Minibinder design against a Campylobacterales dinitrogenase iron-molybdenum cofactor biosynthesis domain protein

The target is a dinitrogenase iron-molybdenum cofactor biosynthesis domain-containing protein from Campylobacterales, and the sequence used here may be one domain of it.

Target sequence: MNRIVFPTNENMSYLSKVESSFEESNYLTVLDVTGQNITEVKLIKNTHPHTSDDIIKECKENHFNVLILPNKENLPIEELKENGTSVFIATEHKNVLSTFSDFVQDKLIKVK

Starting minibinder, 74 residues: SFSEEEKEEQYELADAIKEQLKDLPEEGEEAIAEIRILYNILEIVLEEVEEDEDLAEEYEEILSDAKELLKRYQ

The site on the target takes in a loop from Asn11 to Leu15, a strand around Ile38, and a helix from Leu97 to Gln105, with Lys107 just beyond. All structures and binding outcomes here come from prediction, and none has been measured.

The starting design, which cannot be placed on the target with confidence, is the first lead. Each mutant is made from the current lead and compared with it. Replaced residues always belong to the binder.

1. The first mutant has isoleucine in place of Val45, in helix 2, where no contacts can yet be assigned. Predicted binding is weaker, and the starting design remains the current lead. The mutant has no reliable placement either, so contacts cannot explain the difference.

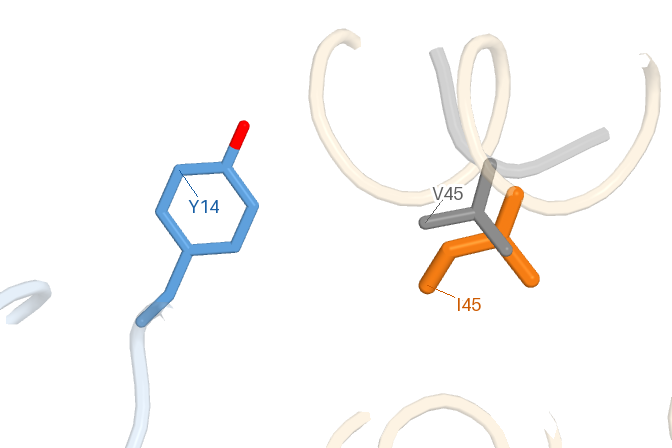
Isoleucine in place of Val45 near target Tyr14, with the old side chain in gray, the new one in orange and the target in blue. Here and below, any dashes link polar atoms that lie close in one sampled model; the discussion ignores those that don't recur across predictions.

2. Isoleucine goes in place of Asn40, another helix 2 residue with no assignable partner so far. This mutant scores below the current lead and is dropped. Its position on the target is still uncertain, so a preference for a polar amide over a branched hydrocarbon here is only a guess.

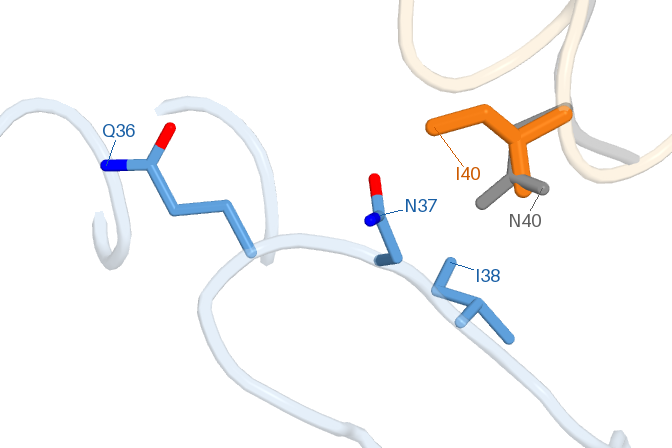
Isoleucine in place of Asn40, with target Gln36, Asn37 and Ile38.

3. Two replacements come together: tyrosine in place of Gln20 in helix 1 and methionine in place of Val45 in helix 2. Neither old residue has defined contacts. The predicted effect is positive, and the mutant becomes the current lead. The binder now takes a definite position, with Tyr20 against target Leu15 and Leu97, and Met45 against target Tyr14. An aromatic ring and a long, flexible side chain plausibly cover these nonpolar surfaces better, though neither replacement can be credited alone.

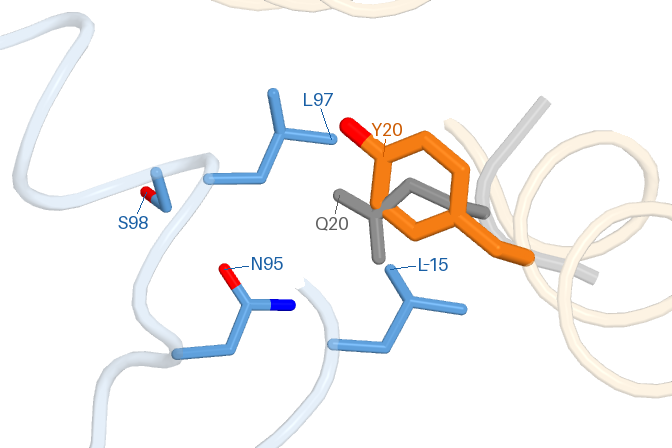
Tyrosine in place of Gln20, with target Leu15, Asn95, Leu97 and Ser98.

4. This mutant carries asparagine in place of Ala16 in helix 1 and phenylalanine in place of Leu38 in helix 2. The alanine grazes target Met12 and Leu15, while the leucine rests against target Tyr14 and Leu97. Computed binding goes down, and neither replacement is kept. The binder no longer has a dependable placement. A polar amide may be unwelcome beside nonpolar residues, or the ring may be too bulky for the leucine's space.

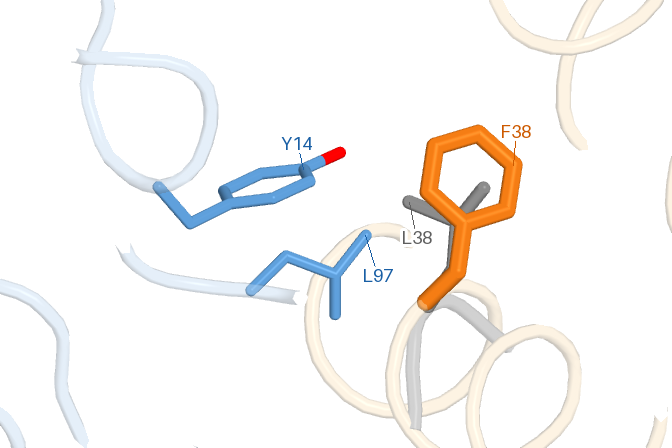
Phenylalanine in place of Leu38, with target Tyr14 and Leu97.

5. Isoleucine is put in place of Leu46, a helix 2 residue with no lasting target contact. Predicted binding is stronger, making this the current lead. Ile46 does not engage the target either, but in helix 1, Leu13 now meets target Met12 and Ile17 meets target Leu15. The effect appears indirect, perhaps through a shift in how the binder's helices fit together.

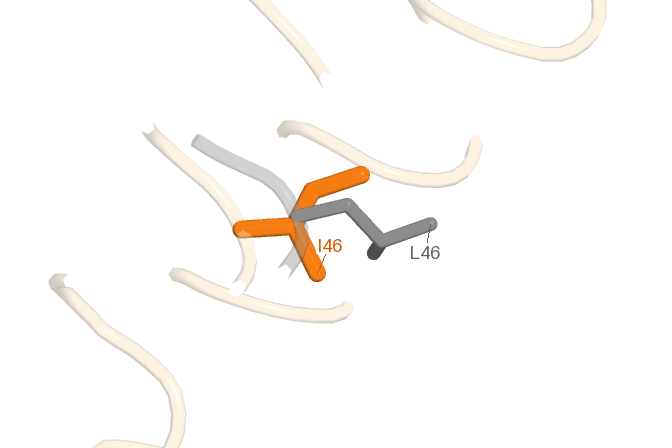
Isoleucine in place of Leu46, with no target residue near enough to draw.

6. Helix 2 receives arginine in place of Ala33 and phenylalanine in place of Leu42. Ala33 lightly brushes target Ser101 and Gln105, and Leu42 has no consistent target partner. The predicted effect is strongly negative, so the current lead stands. No trustworthy complex emerges. Arginine may crowd the target helix, or phenylalanine may disturb the binder's own packing, and the two effects cannot be separated.

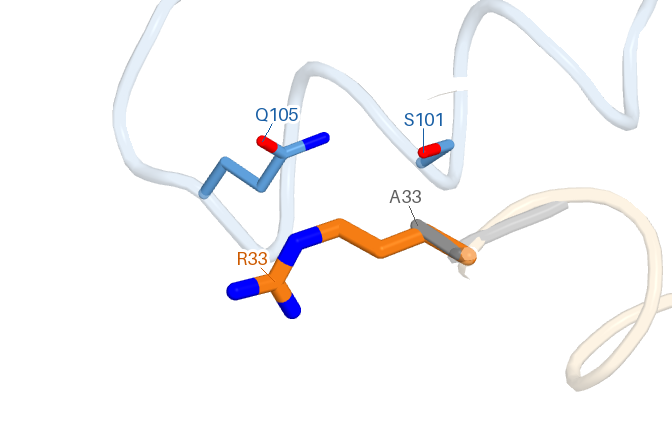
Arginine in place of Ala33, with target Ser101 and Gln105.

7. Here leucine stands in place of Glu9 in helix 1, and asparagine in place of Glu34 in helix 2. Glu9 only just reaches target Asn11, whereas Glu34 lies against target Ser98 and hydrogen-bonds to it. The pair scores below the current lead and is set aside. Leu9 still only skims target Asn11, and Asn34 bonds to target Ser101 instead. Binder Leu13 and Asn40 gain contact with target Leu15 and Ile38 respectively, but binder Glu30 comes close to the like-charged target Asp102. That repulsion and the lost bond to Ser98 may outweigh the added packing.

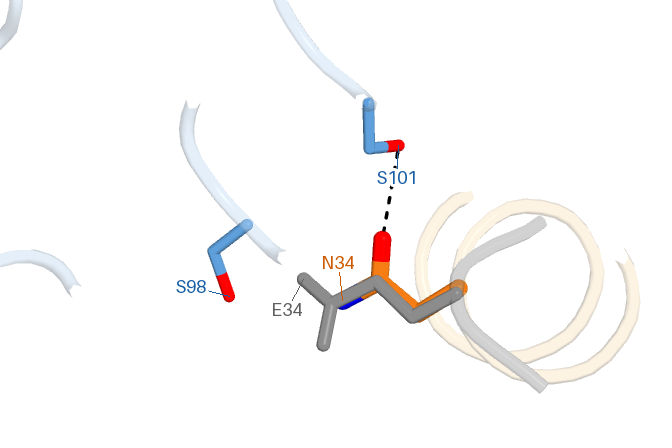
Asparagine in place of Glu34, with target Ser98 and Ser101.

8. Valine in place of Leu42 is combined with tryptophan in place of Ile44, both in helix 2. Leu42 makes no regular target contact, while Ile44 sits against Ile38 and Thr39 of the target strand. Computed binding goes down sharply, and both replacements are discarded. The binder cannot be positioned reliably. Tryptophan may be too large to fit against the strand, although both mutants that alter Leu42 fare very poorly, so that leucine may also support the fold.

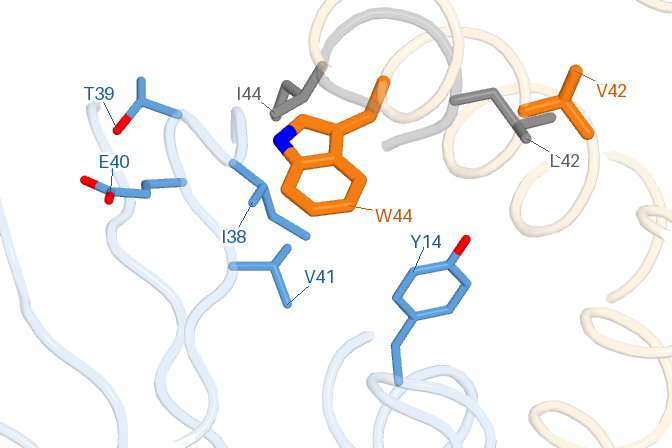
Tryptophan in place of Ile44 and valine in place of Leu42, overlaid on the earlier design's pose, with target Tyr14, Ile38, Thr39, Glu40 and Val41.

9. Valine goes in place of Glu30, a helix 2 residue that forms a salt bridge with target Lys107. The predicted effect is negative, and the glutamate stays. Val30 finds no stable partner on the target. The likely cost is the charge pair, which a short, neutral side chain cannot supply.

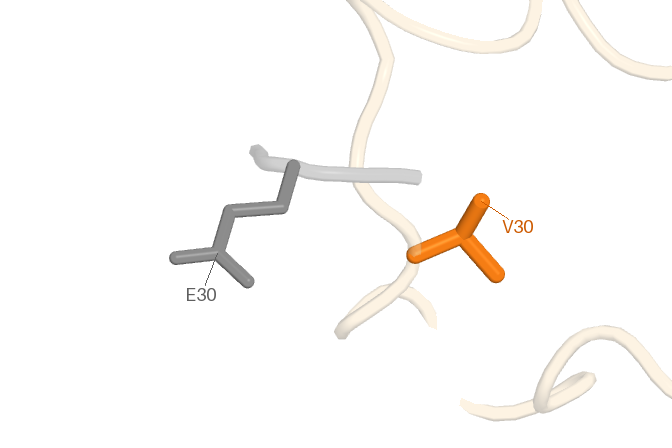
Valine in place of Glu30, with the old binder overlaid on the new pose and no target residue near enough to draw.

10. This mutant has tyrosine in place of Ile41, which extends from helix 2 to touch target Tyr14 and Ile38. Predicted binding is weaker, leaving the current lead unchanged. Tyr41 hydrogen-bonds to target Ser13 and contacts target Tyr14 and Val41, but no longer Ile38. Elsewhere, binder Tyr20 gains a hydrogen bond to target Ser98 and binder Glu34 meets target Leu97, while binder Met45 loses target Tyr14. The larger ring seems to rearrange the interface, with new contacts that do not repay the nonpolar packing given up.

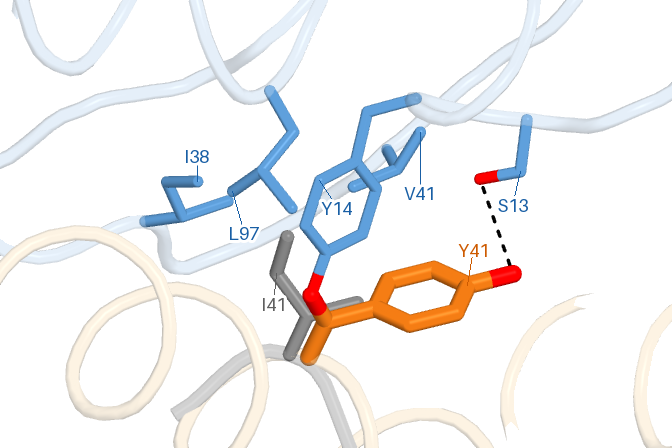
Tyrosine in place of Ile41, with target Ser13, Tyr14, Ile38, Val41 and Leu97.

11. Aspartate is put in place of Leu13, a helix 1 residue lying against target Met12 and Ser13. The mutant scores far below the current lead and is not kept. It has no well-defined position on the target. A short, charged side chain probably removes nonpolar contact with the loop and is costly to shield from water.

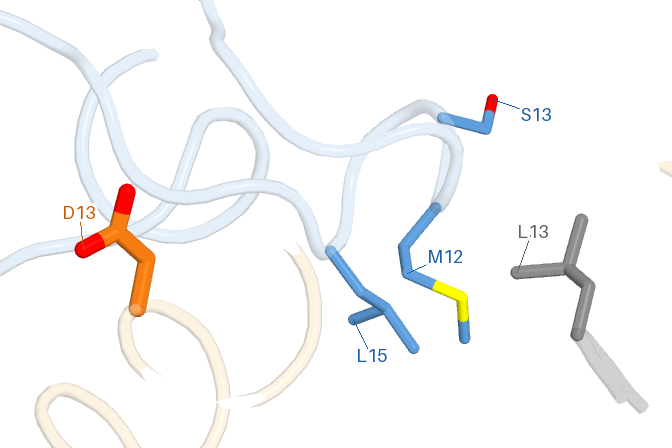
Aspartate in place of Leu13, overlaid on the earlier design's pose, with target Met12, Ser13 and Leu15.

12. Helix 2 takes tyrosine in place of Met45, whose partner is target Tyr14. Computed binding goes down, so methionine is retained. Tyr45 keeps that contact and adds a hydrogen bond to target Ser13, so the contacts alone do not explain the decline. Given the earlier isoleucine result, this position may suit a flexible, unbranched side chain.

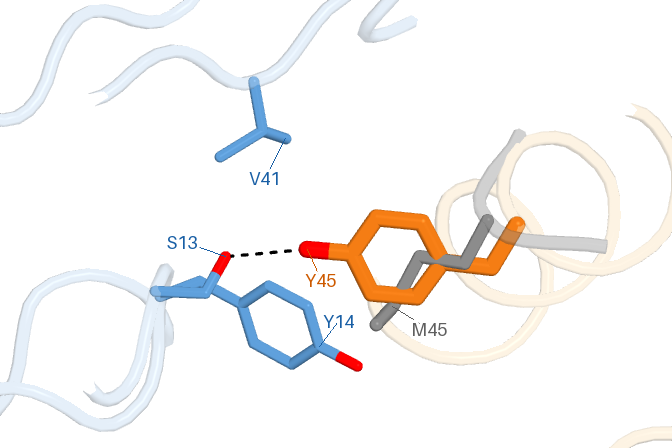
Tyrosine in place of Met45, with target Ser13, Tyr14 and Val41.

13. Tyrosine goes in place of Glu9, the helix 1 residue in marginal contact with target Asn11. This mutant scores above the current lead and succeeds it. Tyr9 lies against target Asn11 and hydrogen-bonds to its backbone. The ring and hydroxyl probably make a firm contact where glutamate, and leucine in mutant 7, make only a glancing one.

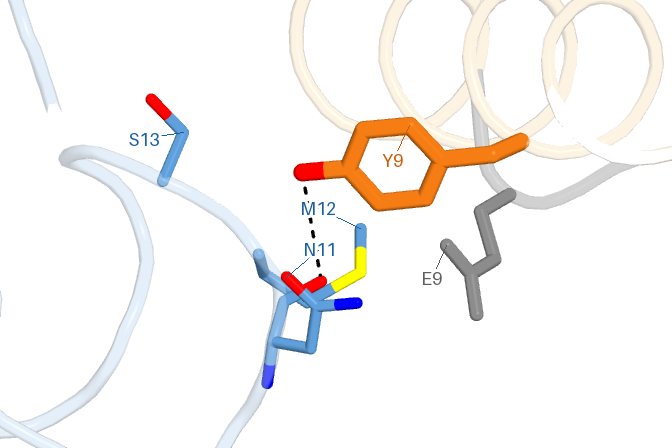
Tyrosine in place of Glu9, with target Asn11, Met12 and Ser13.

14. Threonine stands in place of Ile17, which touches target Tyr14 and Leu15 from helix 1. Predicted binding is much stronger, and the mutant becomes the current lead. Thr17 gives up Leu15 but stays against Tyr14 and now hydrogen-bonds to it, while binder Leu13 gains contact with both of these target residues. Threonine keeps the branched shape in a smaller side chain with a hydroxyl, which may satisfy the tyrosine and let helix 1 settle closer to the loop.

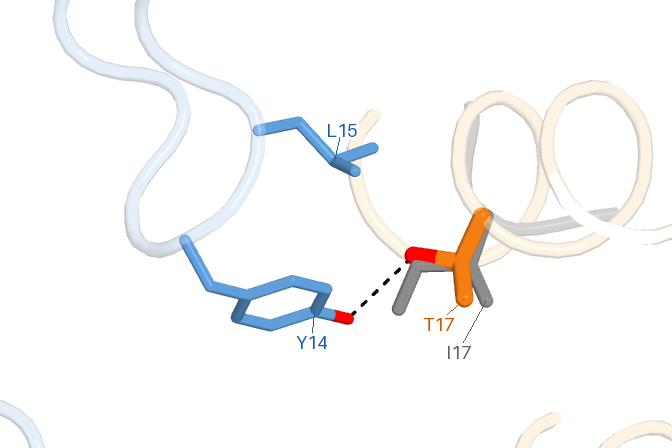
Threonine in place of Ile17, with target Tyr14 and Leu15.

15. Serine is put in place of Ile37, a helix 2 residue nestled against target Leu97, Phe100 and Ser101. The predicted effect is large and negative, and isoleucine stays. The binder's placement becomes uncertain. Serine is presumably too small and polar to cover this mostly hydrophobic face of the target helix.

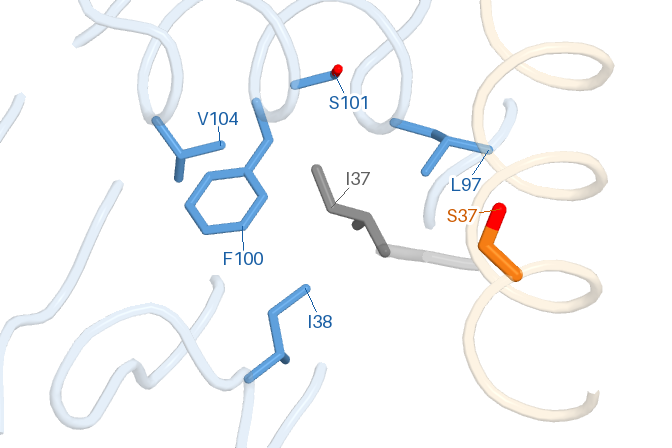
Serine in place of Ile37, overlaid on the earlier design's pose, with target Ile38, Leu97, Phe100, Ser101 and Val104.

16. This mutant has glutamine in place of Asn40, a helix 2 residue that leans on target Ile38 and hydrogen-bonds to its backbone. Computed binding is essentially unchanged, and the current lead is kept. Gln40 preserves the hydrogen bond without the packing. Together with the isoleucine result in mutant 2, this suggests that the amide matters more than the exact length of the side chain.

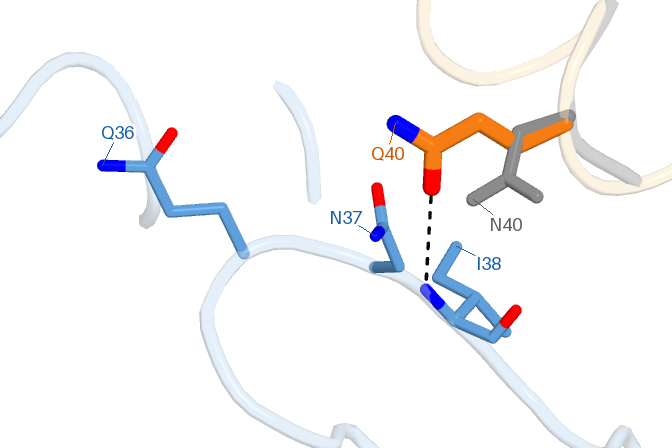
Glutamine in place of Asn40, with target Gln36, Asn37 and Ile38.

The best design overall is mutant 14, which carries Tyr9, Thr17, Tyr20, Met45 and Ile46 as its changes from the start. Its predicted binding is far stronger than that of the starting design, and its interface is modelled with confidence.

Final sequence: SFSEEEKEYQYELADATKEYLKDLPEEGEEAIAEIRILYNILEIMIEEVEEDEDLAEEYEEILSDAKELLKRYQ

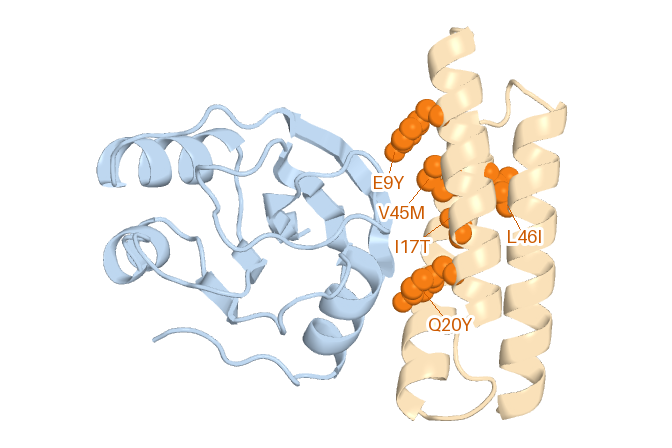
The whole final complex, with the target in pale blue, the binder in pale orange and the side chains that differ from the start as orange spheres.

The predictions favor a binder that covers target Tyr14, Leu15, Ile38 and Leu97 with well-fitted, largely nonpolar side chains. On binder helix 2, this means aliphatic residues: Ile37 against the target helix, Leu38 and Ile41 around target Tyr14, and Ile44 against the strand, with a flexible Met45 also reaching target Tyr14. On helix 1, they favor a hydrophobic Leu13 along the target loop, a small hydroxyl-bearing Thr17 bonded to target Tyr14, and Tyr9 bonded to the backbone of target Asn11. Binder Tyr20 spans target Leu15 and Leu97, though its benefit is seen only together with Met45. Away from the interface, isoleucine is preferred to leucine at binder position 46.

Around that center, the predictions favor matched polar groups: an acid at binder position 30 for target Lys107, an amide at 40 for the backbone of target Ile38, and probably glutamate at 34 for target Ser98. They disfavor a charge at binder position 13, a small polar residue at 37, and tyrosine at 41 or 45, even though it adds a hydrogen bond. Bulkier residues at 33, 38 and 44, asparagine at 16 and replacements of Leu42 are also suspect, although each is seen only alongside a second replacement.